# A helical minibinder against an ASCH domain-containing protein

The starting design was a 93-residue helical minibinder that lay with its third and fourth helices against an ASCH domain-containing protein from Verrucomicrobiota. All structures and binding effects described here were predicted by computation, and none was measured.

Target sequence: MIFQALSVLSPAGSLIRSGRKTIDVRDWQPPTLPLHNLLIVQNSVPLSDETPADDAGAIVALVDIVAVRDWTPEDLEKSRMETYQNGFQAWELTNVRPAAYNRFVPARLGVYELEVNPKYLMLPDGAYNYVYPEESQSGLEKDATTEP

Starting binder sequence: GYEEMAKFLKENGIDAEKLIKQAFDFVEKAKKEKGFPEDSKQLEIVQFTANMLIILALWALAQKPEDFTEEDLEEVKEQAERLIARLEEVLSQ

The two are predicted to dock like this:
Amino acid sequence: MIFQALSVLSPAGSLIRSGRKTIDVRDWQPPTLPLHNLLIVQNSVPLSDETPADDAGAIVALVDIVAVRDWTPEDLEKSRMETYQNGFQAWELTNVRPAAYNRFVPARLGVYELEVNPKYLMLPDGAYNYVYPEESQSGLEKDATTEP
Amino acid sequence: GYEEMAKFLKENGIDAEKLIKQAFDFVEKAKKEKGFPEDSKQLEIVQFTANMLIILALWALAQKPEDFTEEDLEEVKEQAERLIARLEEVLSQ
Repeated sequence: MIFQALSVLSPAGSLIRSGRKTIDVRDWQPPTLPLHNLLIVQNSVPLSDETPADDAGAIVALVDIVAVRDWTPEDLEKSRMETYQNGFQAWELTNVRPAAYNRFVPARLGVYELEVNPKYLMLPDGAYNYVYPEESQSGLEKDATTEP
Repeated sequence: GYEEMAKFLKENGIDAEKLIKQAFDFVEKAKKEKGFPEDSKQLEIVQFTANMLIILALWALAQKPEDFTEEDLEEVKEQAERLIARLEEVLSQ
């Protein structure tokens, strides 16, 4: 099954999954709007024209992007950025669904296509509740995926 | 059920409960032995990767033996090994 995907540098993917980051900041526009069921792929290697891919990407969430607008100083906390810079775009992350996959996938530049075997795409209800039953019920947060 | 699937996996070389325990042990080692700060990238990577290992094990336990092929068994083994290797790599830093 082919999904559209967007790579983010650690820890942005964990912050998106936990709901702490609700804006992704880019200086470019998505190829289309809306983007539904966009796979968020987190990796630890900065991507560039010189390093355009990283084979150790982890699927961490499915999101929808239905609005892109100018990034503003008021968005700093929602984007989890340290400093504001004029001229960037705020990609609003909505309908965030924690996800996992049974293997690493490529992280690539831009919005790209990623083939995923849906048998191994693990969505949150069963697995998440088994791993963190108390925290997923009491809420949240940012520590739900990162605490034993 | 769960107990039946756990037995099936173990008979085929996948000890799902051991994988979950290893994941918790890696997080404990990162926090206490290595002393990674709470806001460090190293601790975040360890916690995230350990959680992937737990989710993989729980996903396998949620399947039925009659639906689990040799290819599925090989895939779980391969990915568990990769996740453990990643955890060991980060903790060696």

Helix 3 supplied a largely hydrophobic face. Its Phe48 and Met52 rested on the target's Ala58, its Ile55 and Trp59 on the target's Met122, and its Leu58 on the target's Tyr130. On helix 4, Asp72 and Glu75 formed salt bridges with the target's Lys119 and Arg103, respectively, while Gln79, Leu83 and Arg86 followed the target loop from Asn102 to Phe104.

Each variant was built from, and compared with, the best design so far, called the template. Mutations always refer to the binder.

## The edge of helix 3

The double mutation K29E and L58A left computed binding about the same, and the template was kept. Position 29, on helix 2, had no steady target contact with either charge. Shortening Leu58 removed its packing against the target's Tyr130, and the binder's Glu44 left the target's Pro11. Meanwhile, the binder's Thr49 and Met52 reached the target's Phe104 and Arg103, so gains may have offset losses.

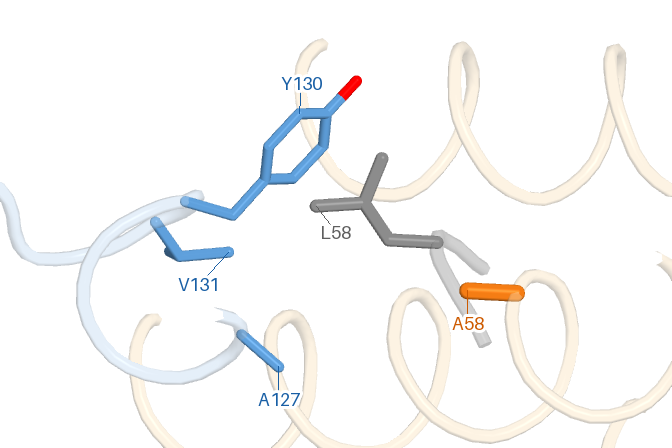
L58A near the target's Ala127, Tyr130 and Val131, with the old side chain in gray, the new one in orange and target residues in blue. Dashes in these pictures mark polar contacts in a single prediction; only those that persist from model to model count as bonds in the text.

## Helix 4 and neighboring positions on helix 3

The L83R variant was predicted to bind worse and was set aside. Leu83 had packed against the target's Phe104, whereas the arginine variant could not be placed reliably on the target. A long, charged side chain was probably a poor substitute for a compact hydrocarbon beside this ring.

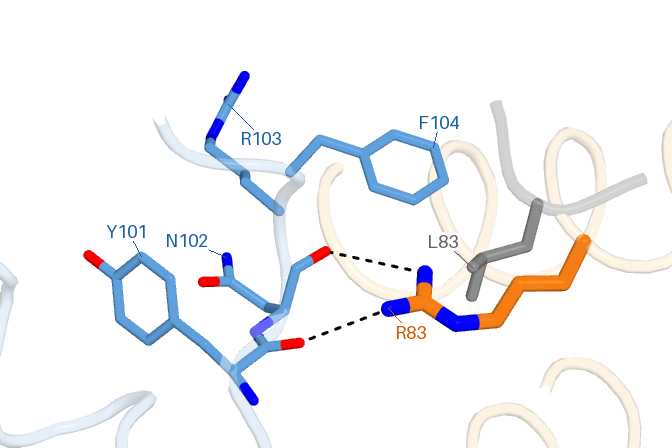
L83R beside target residues Tyr101 to Phe104.

Q79R with R86E was also disfavored by the calculation. Gln79 had lain against the target's Asn102 and Arg103, and Arg86 against its Phe104. No dependable pose emerged. Arg79 may have been repelled by the target's Arg103, or Glu86 may have covered the ring poorly, but the effects were not separated.

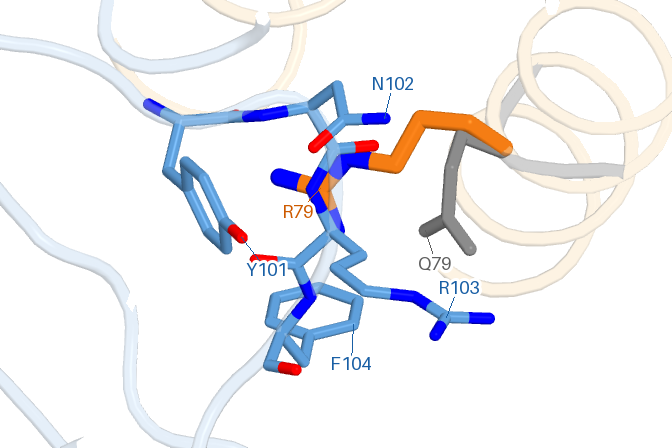
Q79R near target residues Tyr101 to Phe104, with the variant laid onto the earlier design's pose.

With Q47L and E75F, computed binding went down. Gln47 had no lasting target contact, but Glu75 had hydrogen-bonded to the target's Asn102, packed against its Tyr120 and paired with its Arg103. Phenylalanine can form neither the hydrogen bond nor the salt bridge, making it the likelier cause, although the pose was too uncertain to confirm this.

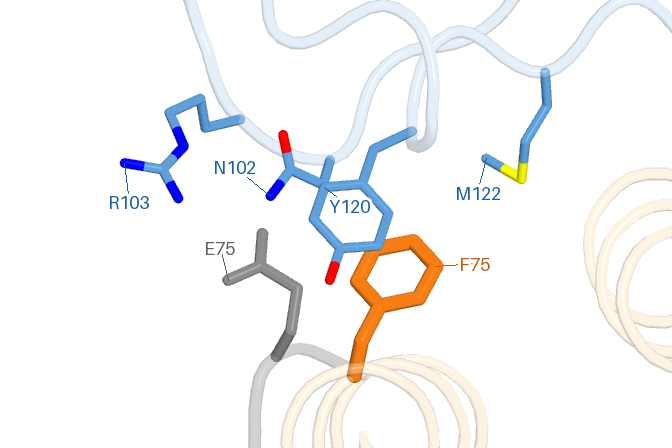
E75F among the target's Asn102, Arg103, Tyr120 and Met122.

Combining F48Y and I55S made no appreciable difference by the score, so the template stood. The binder shifted: Tyr48 kept the target's Ala58 but lost its Val60, and the small, polar Ser55 met the target's Val131 instead of Ala100 and Met122. The binder's Lys41 lost its hydrogen bond to the backbone of the target's Ser10, while its Thr49 and Met52 gained packing on Phe104 and Arg103 of the target. Repositioning apparently absorbed the added polarity.

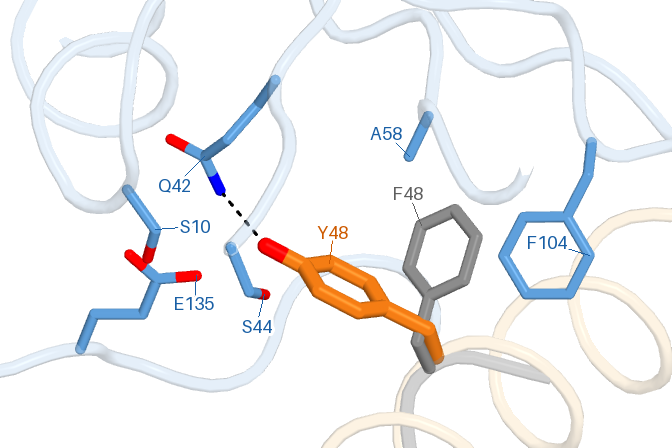
F48Y near the target's Ser10, Gln42, Ser44, Ala58 and Phe104, with the old binder laid onto the new pose.

The K41A and E75A variant underperformed in silico and was dropped. Alanine could provide neither Lys41's hydrogen bond to the target's Ser10 backbone nor Glu75's polar links to the target's Asn102 and Arg103. The binder no longer settled into a clear pose, and either loss could have been responsible.

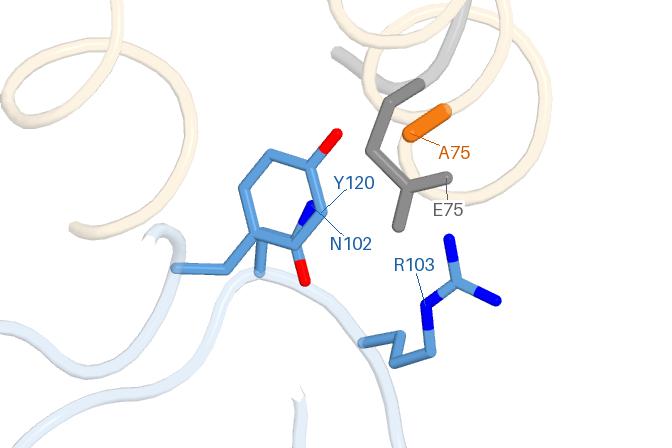
E75A facing the target's Asn102, Arg103 and Tyr120.

K18E with L83I was predicted to bind far better, and this variant became the template. Position 18, on helix 2, made no steady target contact before or after, and Ile83 did not hold the contact that Leu83 had made with the target's Phe104. Instead the pose shifted, bringing the binder's Phe48 and Thr49 onto that ring and Phe48 onto the target's Gln42. The binder's Phe48 left the target's Val60, its Ile55 left Met122, and its Asp72 lost a hydrogen bond to Tyr120. The new seating may explain the gain, but neither mutation could be credited alone.

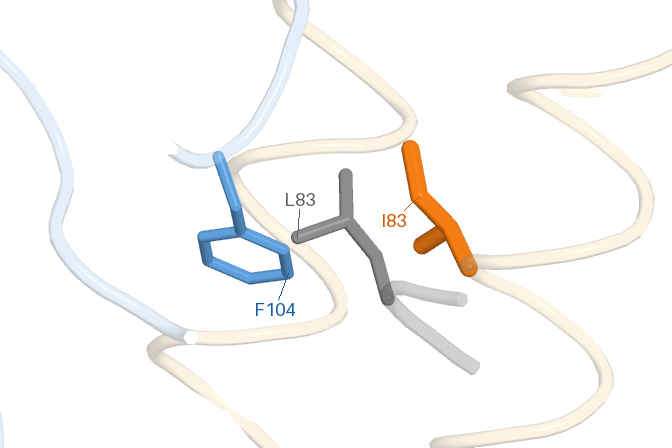
L83I and the target's Phe104.

## The acidic patch and its surroundings

E75D sent computed binding down sharply and was not retained. In the new template, Glu75 paired with the target's Arg103 and hydrogen-bonded to its Tyr120. Aspartate, one methylene shorter, kept the salt bridge but bonded to the target's Asn102 instead. The binder's Asp72 took over Tyr120, yet its Phe48 and Thr49 lost the target's Phe104, and its Trp59 lost a hydrogen bond to the target's Lys119 backbone. Reach evidently mattered as well as charge.

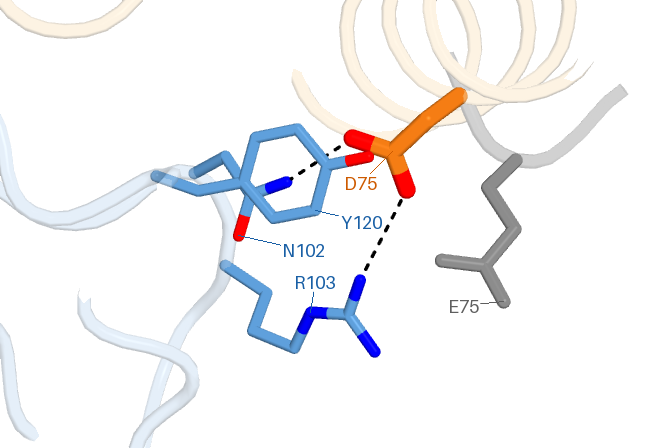
E75D with the target's Asn102, Arg103 and Tyr120.

The I45L and D67L variant was far inferior by the score, with no trustworthy pose. Ile45 on helix 3 had only grazed the target's Ser44, and Asp67, in a loop, had only brushed its Lys119. Such light contacts did not explain the loss, though leucine at 67 may have disturbed the loop or removed a useful negative charge near the lysine.

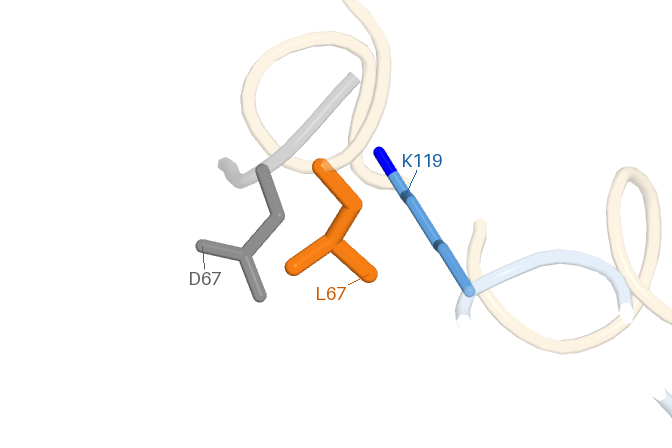
D67L near the target's Lys119.

## The face of helix 3 and adjacent helix 2

M52F was strongly disfavored by the calculation. Met52 had fitted among the target's Ala58, Arg103 and Phe104, and its replacement left the binding mode unresolved. Methionine is unbranched and flexible, so a broad, rigid ring probably could not follow the same space.

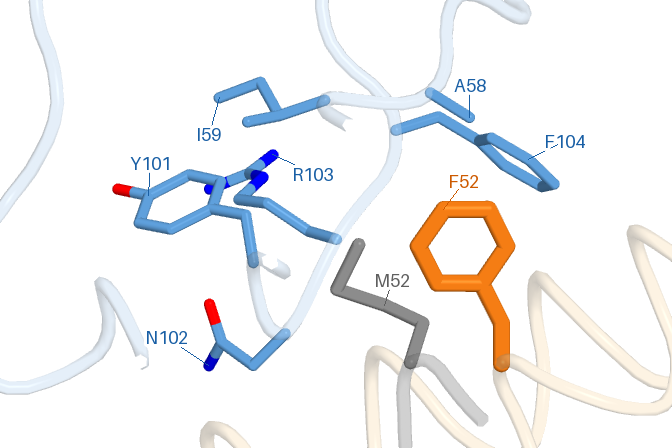
M52F among the target's Ala58, Ile59 and Tyr101 to Phe104.

The F24Y variant was predicted to bind much worse and was also discarded. Neither ring at this helix 2 position touched the target consistently. Nevertheless, the binder's Met52 lost the target's Ala58, its Trp59 lost packing on Lys119, and its Glu75 lost the hydrogen bond to Tyr120. The added hydroxyl may have acted indirectly, through the packing of the binder's helices.

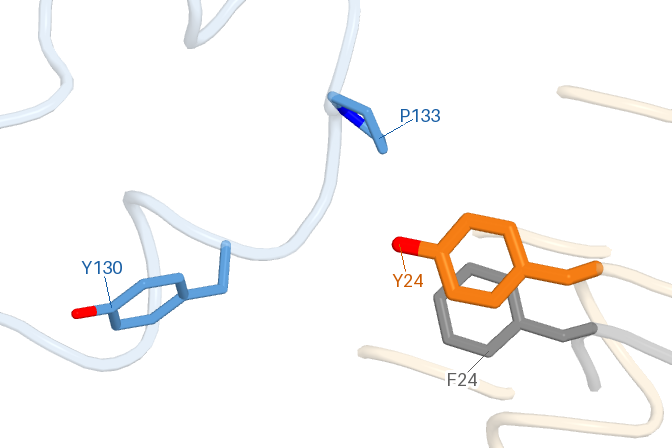
F24Y near the target's Tyr130 and Pro133.

N51V with L56F underperformed by a wide margin in silico and gave no convincing pose. Asn51 had rested on the target's Val131, and Leu56 on its Asn102. Valine removed a polar amide and is less suited to a helix, while phenylalanine added bulk against the target loop. Either could have upset the fit.

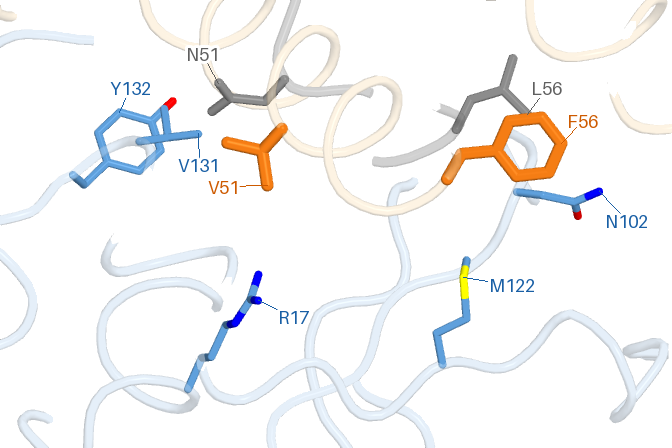
N51V and L56F with the target's Arg17, Asn102, Met122, Val131 and Tyr132.

Computed binding went down with F24M and F48M, leaving the template unchanged. Met24 gained a contact with the target's Tyr130. However, where Phe48 had packed against the target's Gln42, Asn43, Ala58 and Phe104, Met48 only skimmed Gln42, Ser44 and Ala58. The binder's Met52 also lost the target's Ala58. The missing ring at 48 was a plausible cause, although the pairing left this uncertain.

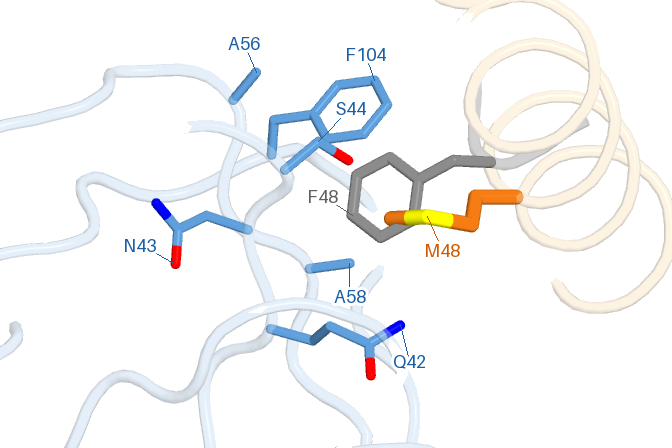
F48M among the target's Gln42, Asn43, Ser44, Ala56, Ala58 and Phe104.

E44S was inferior by the score and was not carried forward. Serine preserved Glu44's hydrogen bond to the target's Ser10, and the only contact lost was the distant bond between the binder's Glu75 and the target's Tyr120. The local contacts offered no explanation, though glutamate's charge or greater helix propensity may have mattered.

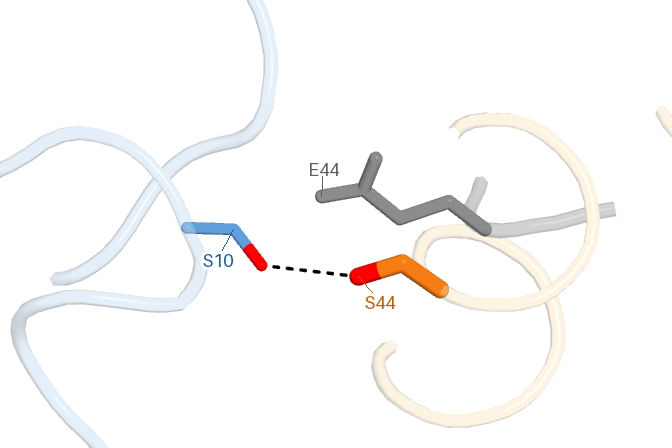
E44S beside the target's Ser10.

F48L alone was heavily disfavored by the calculation. Leucine made only glancing contact with the target's Ser10, Gln42 and Ser44, giving up the ring's packing on Ala58 and Phe104. As with Met48, the binder's Met52 and Trp59 lost the target's Ala58 and Asn102, respectively. Since tyrosine had been tolerated in an earlier pair, the site seemed to need a broad aromatic surface rather than hydrophobicity alone.

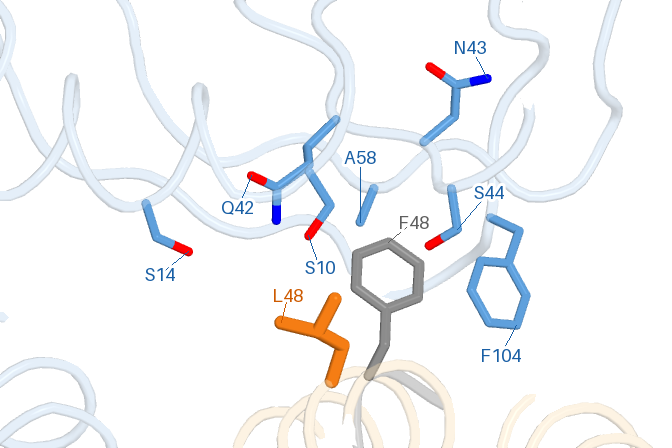
F48L among the target's Ser10, Ser14, Gln42, Asn43, Ser44, Ala58 and Phe104.

L58A, now made alone, outperformed the template in silico and replaced it. Leu58 had only lightly touched the target's Ala127 and Val131, but alanine packed against Val131 as the pose shifted. The binder's Ile20 also reached Val131, and its Tyr2 packed on the target's Tyr130 and hydrogen-bonded to the Ala127 backbone. In exchange, the binder's Phe48 left the target's Gln42 and, along with Thr49, its Phe104. The smaller side chain probably let helices 1 and 2 approach. L58A had been neutral alongside K29E in the starting design, so its benefit apparently depended on context.

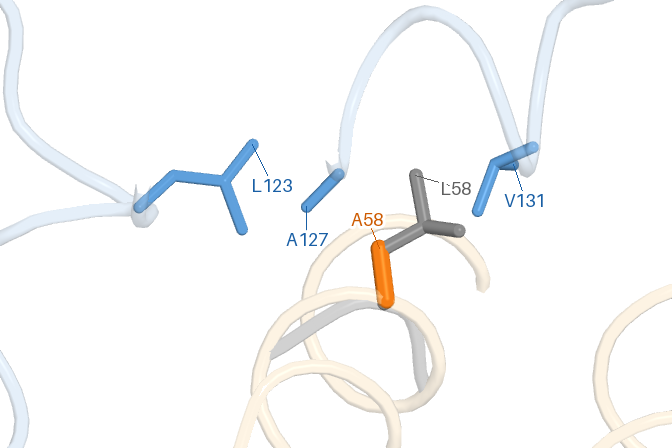
L58A near the target's Leu123, Ala127 and Val131, with the old binder laid onto the new pose.

## The resulting interface

The best design carried K18E, L58A and L83I. It was predicted to bind far better than the starting design, with a confidently modelled interface.

Final binder sequence: GYEEMAKFLKENGIDAEELIKQAFDFVEKAKKEKGFPEDSKQLEIVQFTANMLIILAAWALAQKPEDFTEEDLEEVKEQAERIIARLEEVLSQ

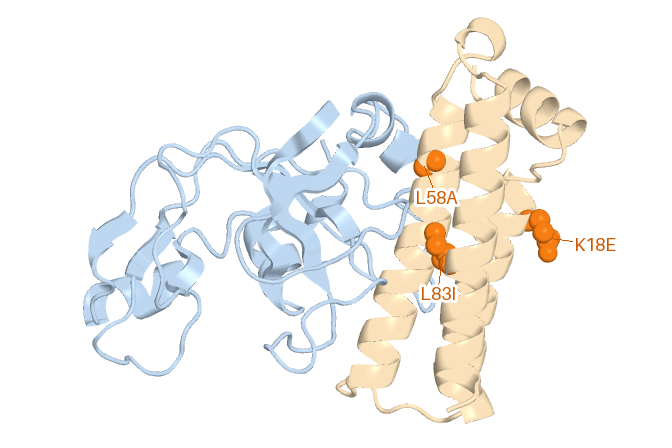
The whole final complex, with the target in pale blue, the binder in pale orange and side chains that differ from the start as orange spheres.

The predictions favored a closely fitted center on binder helix 3: an aromatic ring at 48 over the target's Ala58, Val60 and Tyr101, and a flexible methionine at 52 among its Ala58, Tyr101, Arg103 and Phe104. In this background they preferred a small residue at 58, which accompanied contacts from the binder's Tyr2 and Ile20 to the target helix bearing Ala127, Tyr130 and Val131. Binder Phe24, now against the target's Ser138 and Leu140, was best left unchanged.

Beside this center, the favored design met the target's Arg103 with a full-length glutamate at 75, and its Lys119 and Tyr120 with Asp72 and Trp59. Binder Lys41 and Glu44 hydrogen-bonded to the target's Ser10, while Arg82, Ile83 and Arg86 covered its Phe104. The calculations argued against a nonaromatic residue at 48, a ring at 52, a hydroxyl on Phe24, serine at 44, arginine at 83, and shortening or neutralizing Glu75.